# A minibinder at the surface of a sucrose-specific PTS component

The starting design is a 66-residue helical minibinder, set against the PTS system sucrose-specific IIC component from Erwiniaceae, possibly just one domain of that protein. Every structure and binding outcome here is a computational prediction, and none comes from an assay.

Target sequence: MEHQRLATAVLAALGGADNLATLRYCASRVRIRLHDSAQLDRQLIEQQPSVRALLEVTVAPQLTELQLVMGPGQARPLYQALVELVGKK

Starting design: SERLRVEFQIHFARAQDDPAAAVRWLRRRGLRRKARLFRRLARRYGEGNYDESFDRELAAILALPQ

Predicted complex (target, then binder):
């Protein structure tokens, strides 16, 4: 229940499911690429207590990926909740 | 500790998951055992193959008492 509420808030801050280009869980981080980065609400994500860092990582020339470092044991549940929310639409 | 885990992940992510950079970072912090163990872990999986099993072993290494 807590992870579902967190995922709902995070997804809204990302601009909604239609703004997500990719969603991955790798190396203990939730990794997100957006279609339109202007829709990102950084403050809303950084306000979540379980989000320990929000990183913008250049993963290739001209390709930036958002990566969330979560509290202990919280990255995989957030990823799974996001996948579920996105899959419903 | 959690602080070490978070700091490691920030550095590792910013280095684009480069295991050599992560080993150097651990060594600079005086964490030679963790650096040695991480180097062996990363060699087993190879760059780009960091799945859930890799993540579990990494968490165990970083949780060691030193």
């Amino acid at each position: 229940m807590e992870h579902q509420r967190l995922a709902t808030a995070v997804l809204a801050a990302l601009g909604g499911a239609d703004n997500l280009a990719t969603l991955r869980y790798c190396a203990s981080r939730v990794r997100i690429r957006l279609h339109d980065s202007a829709q990102l609400d950084r403050q809303l994500i950084e306000q979540q207590p379980s989000v320990r860092a929000l990183l913008e990582v250049t993963v290739a020339p001209q390709l930036t990926e958002l990566q969330l470092v979560m509290g202990p044991g919280q990255a995989r549940p957030l990823y799974q909740a996001l996948v579920e929310l996105v899959g419903k639409k | 500790s959690e602080r070490l885990r978070v700091e490691f992940q920030i550095h590792f992510a910013r280095a684009q998951d480069d295991p050599a950079a992560a080993v150097r970072w651990l060594r600079r912090r005086g964490l030679r055992r963790k650096a040695r163990l991480f180097r062996r872990l990363a060699r087993r999986y190879g760059e780009g193959n960091y799945d859930e099993s890799f993540d579990r072993e990494l968490a165990a290494i970083l949780a060691l008492p030193q």

The binder's helix 1 lies across the target's strands and nearby loops, with Val6, Ile10 and Ala13 supplying nonpolar contact and Glu2, Arg5 and Gln9 making polar links. In the following loop, binder Gln16 bonds to the target's backbone, and Asp17 forms salt bridges with target Arg29 and Arg31. From helix 4, binder Glu52 meets target Arg76, while Asp55 sits against target Ala27 and Ser28.

Each candidate is built on, and compared with, the parent sequence, meaning the best design so far. Substitutions always refer to the binder.

## Helix 1 across the target's strands

The first candidate is Ile10Ala. The isoleucine rests on target Ala53 and Leu55, a nonpolar patch on a strand. Predicted affinity decreases sharply, and the starting design remains the parent. The variant cannot be placed reliably on the target. Alanine's lone methyl group probably leaves a gap where the branched side chain kept water off the patch.

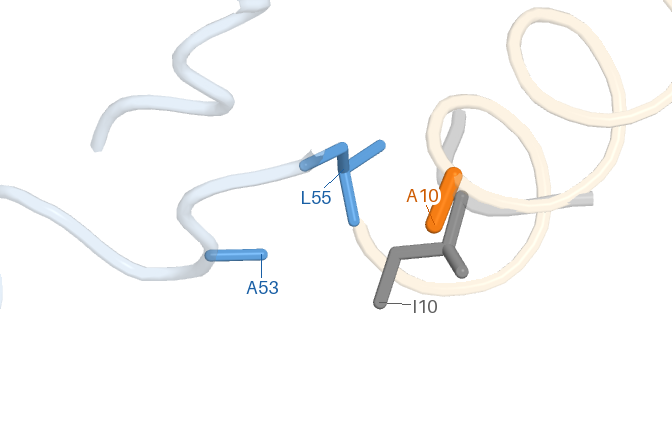
Ile10Ala laid onto the earlier pose near target Ala53 and Leu55, with the old side chain gray, the new one orange and target residues blue. Throughout, dashed lines are the polar contacts of just the one model drawn; only those that persist from model to model count as bonds in the text.

Glu2Arg reverses the charge of a residue that forms a salt bridge with target Arg52 and leans on target Pro72. This candidate ranks far lower and is set aside. No dependable binding pose emerges, plausibly because a long, positive side chain now faces the target's arginine.

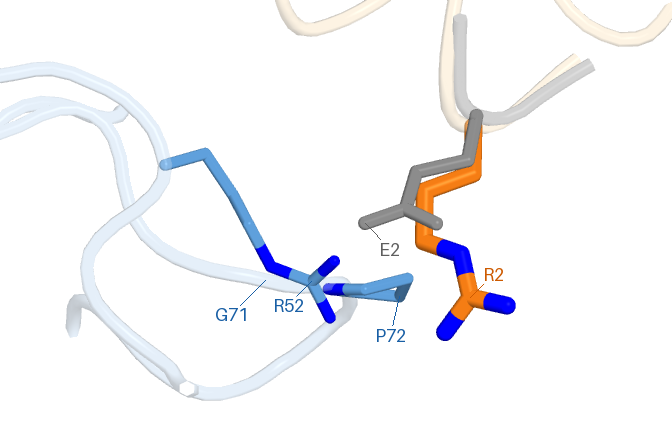
Glu2Arg laid onto the earlier pose, with target Arg52, Gly71 and Pro72.

## The Tyr50 loop and helix 4

Tyr50Ile alters a loop residue that only grazes target Cys26 and Ala27. Predicted affinity decreases, so the parent keeps its tyrosine. Isoleucine actually sits more closely against both residues, but binder Asp55 loses a hydrogen bond to target Ser28. Closer packing in one spot may come at the price of polar geometry next door.

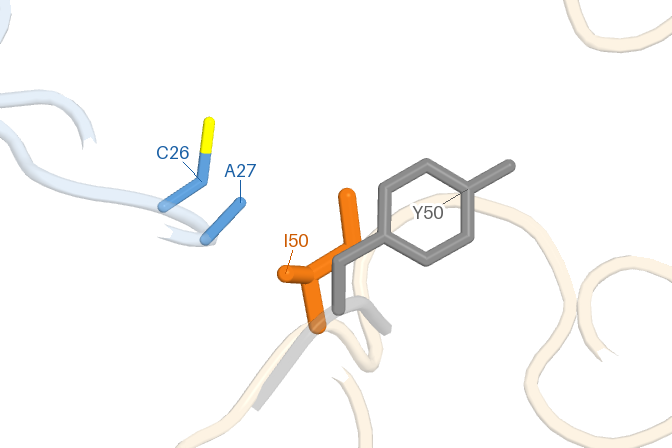
Tyr50Ile near target Cys26 and Ala27, with the old binder laid onto the new pose.

Next comes Glu52Arg in helix 4, where the glutamate lies against target Arg76 and forms a salt bridge with it. The candidate ranks higher and becomes the parent sequence. The new arginine still lies along Arg76, now with like charges close together. Arginines can stack their flat ends, but these contacts do not explain the improvement.

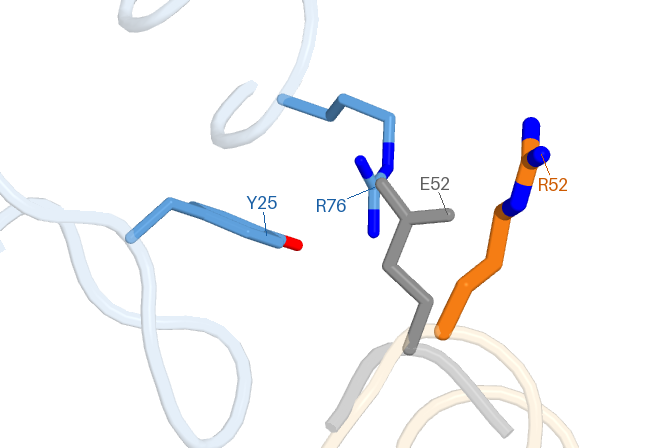
Glu52Arg with target Tyr25 and Arg76.

## Around the target's Gly71 and Ser28 loops

Arg5Tyr replaces a helix 1 side chain that hydrogen-bonds to the backbone of target Met70. Predicted affinity increases, and Tyr5 joins Arg52 in the parent. The ring settles over target Gly71 and Pro72. Glycine leaves its backbone exposed and proline offers a nonpolar ring, a combination likely to suit a flat aromatic group. Elsewhere, binder Phe54 gains contact with target Ala27, and Asp55 shifts from Ala27 toward target Tyr25, while binder Tyr50 loses its backbone hydrogen bond to Ala27.

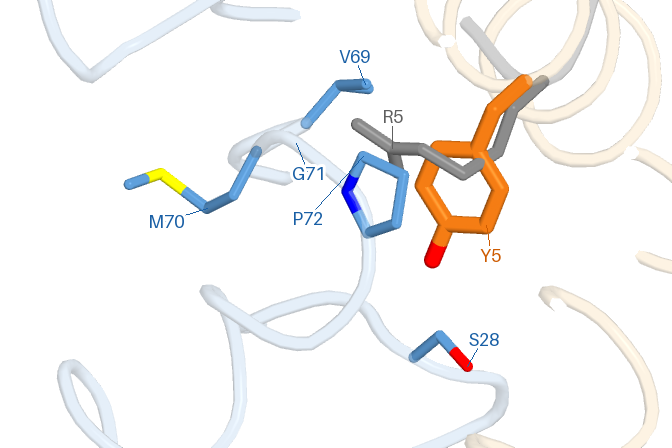
Arg5Tyr with target Ser28 and Val69 through Pro72.

Tyr5Leu/Asp51Glu changes both the ring over target Gly71 and Pro72 and a loop aspartate that just brushes target Arg76. The pair ranks lower and is not kept. Leucine reaches Pro72 but not Gly71, and Glu51 makes only glancing contact with target Tyr25 and Arg76. Added contacts from binder Val6 and Gln9 do not make up the difference. Poorer coverage of the glycine is a reasonable suspect, although the substitutions cannot be separated.

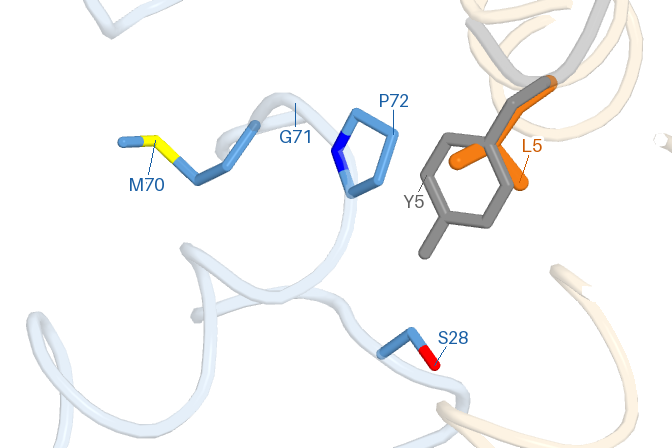
Tyr5Leu with target Ser28, Met70, Gly71 and Pro72.

In Gln9Leu, the outgoing helix 1 glutamine hydrogen-bonds to target Arg29 and touches target Val69. Predicted affinity is essentially unchanged, and the parent stands. Leucine lies against target Ser28 and Val69, while binder Asp55 loses its packing against target Tyr25 and its salt bridge to Arg76. Nonpolar contact from a similarly sized side chain may roughly offset what is lost.

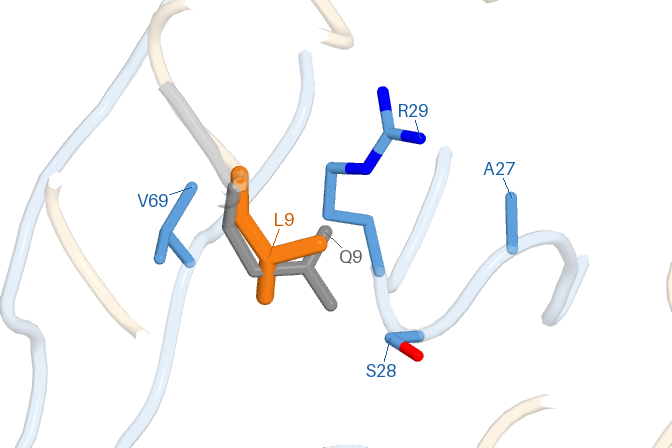
Gln9Leu with target Ala27, Ser28, Arg29 and Val69.

## The start of helix 1 and the loop before helix 4

Glu2Pro/Tyr50Phe removes the glutamate that pairs with target Arg52 and touches Pro72, together with the hydroxyl of a tyrosine that now rests on target Cys26 and Ala27. The candidate ranks about level with the parent, which is retained. Pro2 only skims Pro72, and Phe50 has no lasting contact with the target. Binder Gln9 gains a hydrogen bond to the Ala27 backbone and packing against target Arg29, which may compensate. The salt bridge at position 2 thus looks dispensable, suggesting that arginine's earlier cost came more from its charge or bulk.

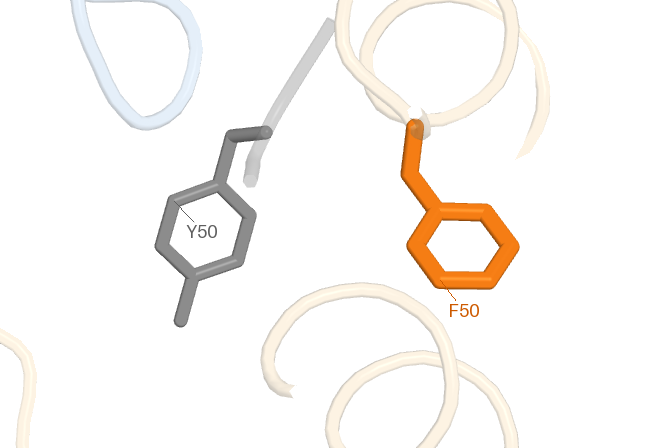
Tyr50Phe, with the old binder laid onto the new pose and no target residue close enough to draw.

Glu47Tyr changes a loop residue with no persistent target contact. Predicted affinity holds steady, and the substitution is left behind. Tyrosine does not engage the target either, so its extra surface presumably has nothing to bury against.

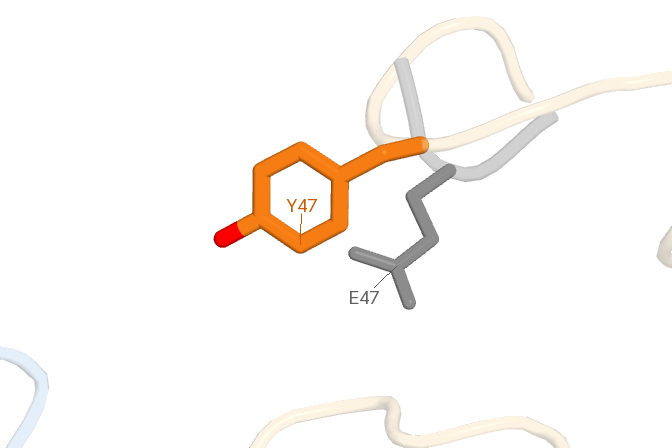
Glu47Tyr, with no target residue close enough to draw.

## Helix 1 beside target Arg29

Ala13Met lengthens a small side chain that sits against target Arg29. A large decrease in predicted affinity follows, and the parent keeps alanine. The modelled placement of the binder becomes uncertain. The helix probably passes too near the target's strands here to fit a methionine.

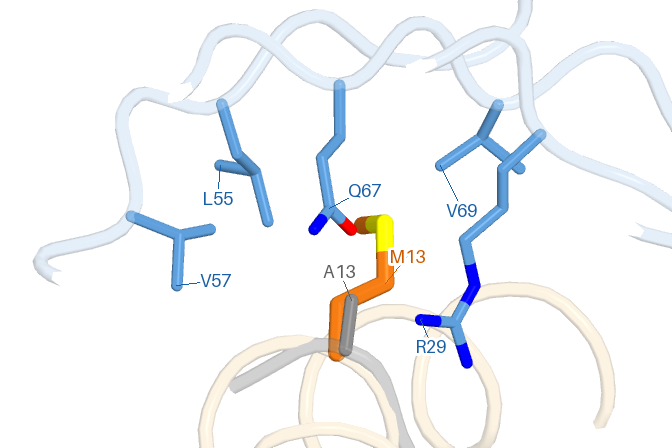
Ala13Met with target Arg29, Leu55, Val57, Gln67 and Val69.

Ala13Val puts a branched side chain at that same contact with target Arg29. Its rank is about the same as the parent's, and it is not adopted. Valine touches both Arg29 and target Leu55, but binder Gln16 loses its hydrogen bond to the target's Thr58 backbone. There seems to be room for a compact nonpolar group, with no net benefit.

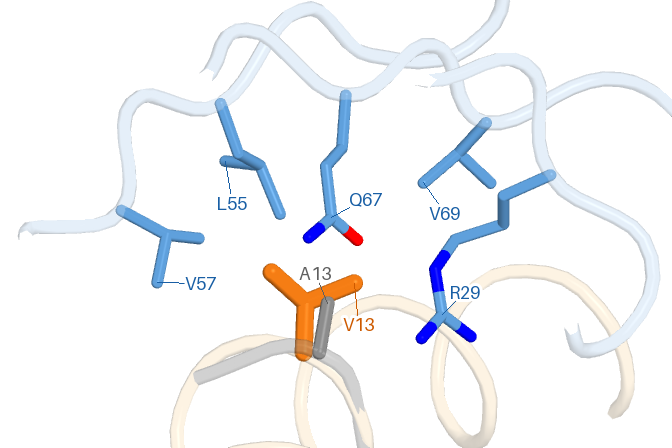
Ala13Val with target Arg29, Leu55, Val57, Gln67 and Val69.

Ala13Asn/Phe54Ile changes the alanine against target Arg29 and the helix 4 ring against target Ala27. This combination ranks far lower and is dropped. It yields no trustworthy pose. A polar amide may be hard to satisfy in the tight space at position 13, or the loss of the ring may matter; either or both could be responsible.

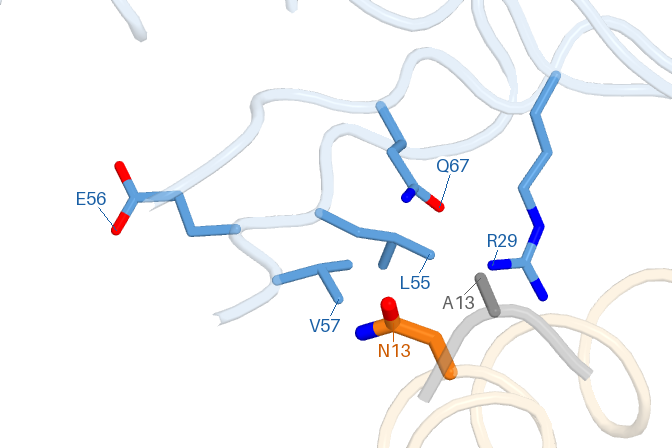
Ala13Asn with target Arg29, Leu55, Glu56, Val57 and Gln67.

## Where helices 1 and 4 meet target Ala27 and Ser28

Asp55Tyr replaces a helix 4 aspartate that, in the parent, nestles against target Tyr25 and Ser28, hydrogen-bonds to both, and forms a salt bridge with target Arg76. Predicted affinity decreases steeply, so Asp55 stays. Tyrosine lies on target Ala27 and Ser28 without those polar links. Binder Tyr5, Gln9 and Tyr50 also lose contact with target Gly71, Val69 and Ala27, respectively. The bulky ring likely both breaks up a polar network and pushes neighboring parts of the binder out of place.

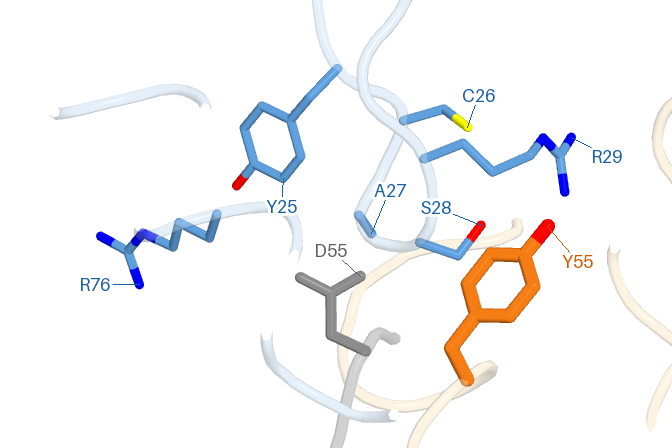
Asp55Tyr with target Tyr25 through Arg29, and Arg76.

Gln9Tyr/Phe12Tyr alters the glutamine that bonds to target Arg29 and touches Val69, plus a helix 1 phenylalanine in faint contact with target Ala27 and Arg29. The result ranks much lower, leaving the parent as it is. Tyr9 spreads over target Ala27, Ser28, Arg29 and Val69, while Tyr12 makes no stable contact. Other contacts rearrange: binder Glu2 leaves target Pro72, binder Arg52 leaves target Arg76, and Asp55 loses its bond to target Tyr25. A ring at position 9 may wedge the binder out of register, though its effect is not isolated.

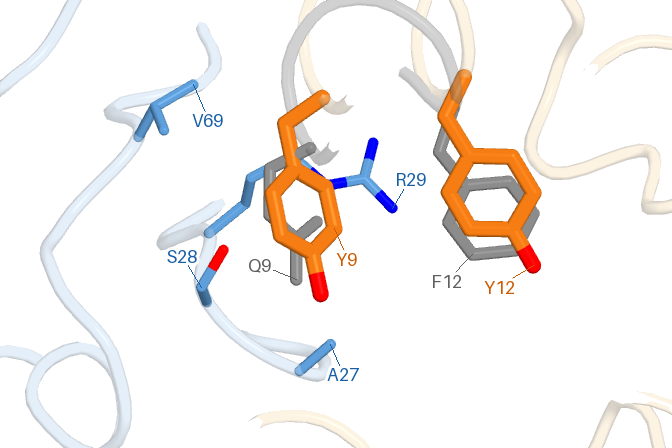
Gln9Tyr/Phe12Tyr with target Ala27, Ser28, Arg29 and Val69.

Arg52Glu/Phe54Tyr restores glutamate where the binder's arginine lies beside target Arg76, and adds a hydroxyl to the ring on target Ala27. Predicted affinity increases, and both substitutions enter the parent sequence. Glu52 recovers its salt bridge, and Tyr54 stays on Ala27. Binder Tyr50 regains its backbone hydrogen bond to Ala27, while Asp55 gives up target Tyr25 and Arg76 and bonds to the target's Gly73 backbone. Since arginine outranked glutamate earlier, the salt bridge alone is an unconvincing explanation. The gain may come from Tyr54 or from the combination.

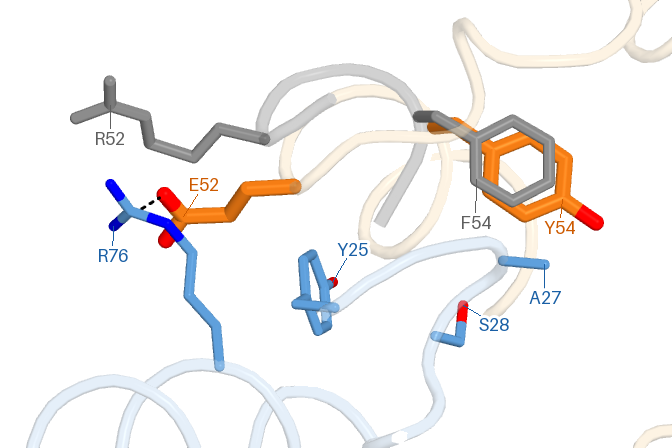
Arg52Glu/Phe54Tyr with target Tyr25, Ala27, Ser28 and Arg76.

## Helix 1 over target Gly71 and Pro72

Tyr5Arg returns the starting residue to the position whose ring covers target Gly71 and Pro72. The candidate ranks far lower, and tyrosine is retained. Arginine hydrogen-bonds to target Ser28 and the Met70 backbone, while binder Asp55 loses its bond to Gly73 and its packing against Ser28. Tyrosine has now outranked arginine in different backgrounds, suggesting that covering this loop is worth more than those hydrogen bonds.

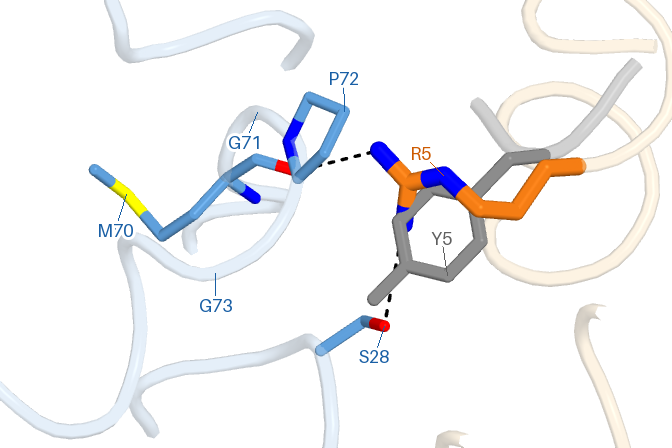
Tyr5Arg with target Ser28 and Met70 through Gly73.

Glu2Ser/Tyr5Phe shortens the residue paired with target Arg52 and takes the hydroxyl off the ring over Gly71 and Pro72. There is little change in predicted affinity, and the parent carries on. Ser2 hydrogen-bonds to Arg52 and still touches Pro72, and Phe5 covers the same residues as tyrosine did. Binder Asp55 trades its bond to Gly73 for one to target Tyr25. The ring, more than its hydroxyl, appears to matter at position 5, although the paired substitution could mask a difference.

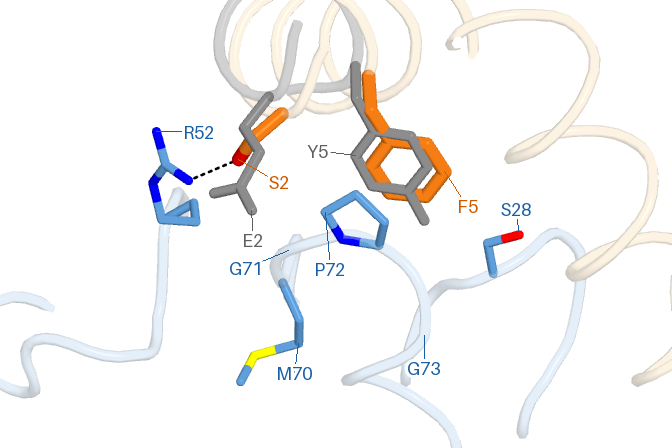
Glu2Ser/Tyr5Phe with target Ser28, Arg52 and Met70 through Gly73.

## The contacts with target Thr58 and Ala27

Gln16Asn shortens the loop side chain that hydrogen-bonds to the backbone of target Thr58. Predicted affinity decreases, and glutamine stays in the parent. Asparagine keeps the bond, but binder Asp17 loses its salt bridge to target Arg31, and Tyr50 comes away from target Ala27. The shorter side chain may have to pull the binder askew to reach the same partner.

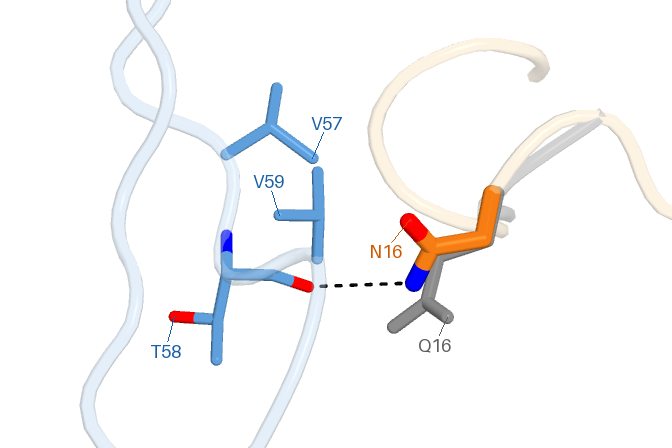
Gln16Asn with target Val57, Thr58 and Val59.

Tyr54Thr swaps the helix 4 ring resting on target Ala27 for a small polar group. It ranks far lower and is not carried forward. Threonine makes no sustained contact with the target. It is probably too short to reach Ala27, and a hydroxyl alone does not seem to stand in for the ring.

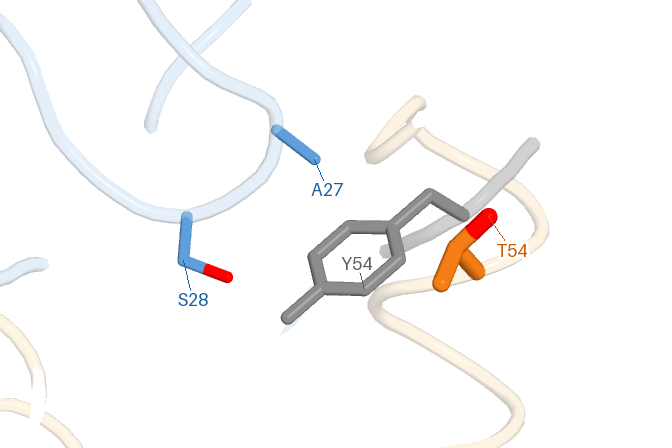
Tyr54Thr with target Ala27 and Ser28.

## The interface as a whole

The best design overall is the one produced by Arg52Glu/Phe54Tyr. With position 52 back to glutamate, it differs from the start only by Arg5Tyr/Phe54Tyr. It ranks far higher than the starting design, and its interface is predicted with confidence.

Final design: SERLYVEFQIHFARAQDDPAAAVRWLRRRGLRRKARLFRRLARRYGEGNYDESYDRELAAILALPQ

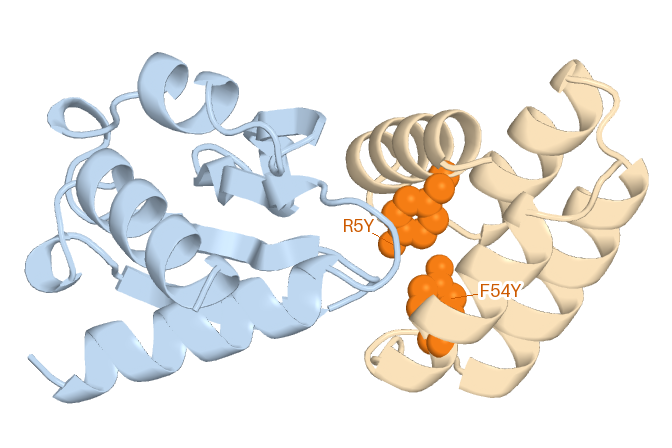
The final complex, with the target pale blue, the binder pale orange and side chains that differ from the start as orange spheres.

Along the binder's helix 1, the predictions favor an aromatic ring at position 5 over target Gly71 and Pro72, a substantial nonpolar side chain such as isoleucine at 10 on target Ala53 and Leu55, and compact alanine or valine at 13 beside target Arg29. Position 9 accepts glutamine or leucine. In the following loop, glutamine's reach is preferred to asparagine's at 16, next to the salt bridges of Asp17, a residue that is never varied.

Around helix 4, they favor tyrosine over isoleucine at binder position 50, an aromatic ring at 54 on target Ala27, and aspartate at 55 bonding to target Ser28. The preferred charge at binder position 52 remains unsettled, and position 2 appears to tolerate neutral residues.

The changes to avoid, by these predictions, are arginine at binder position 2 or 5, small side chains at 10 or 54, and bulk at 13, 55 and possibly 9. This target appears to want flat rings over its exposed loops, with closely fitted side chains between them that leave the surrounding polar contacts in place.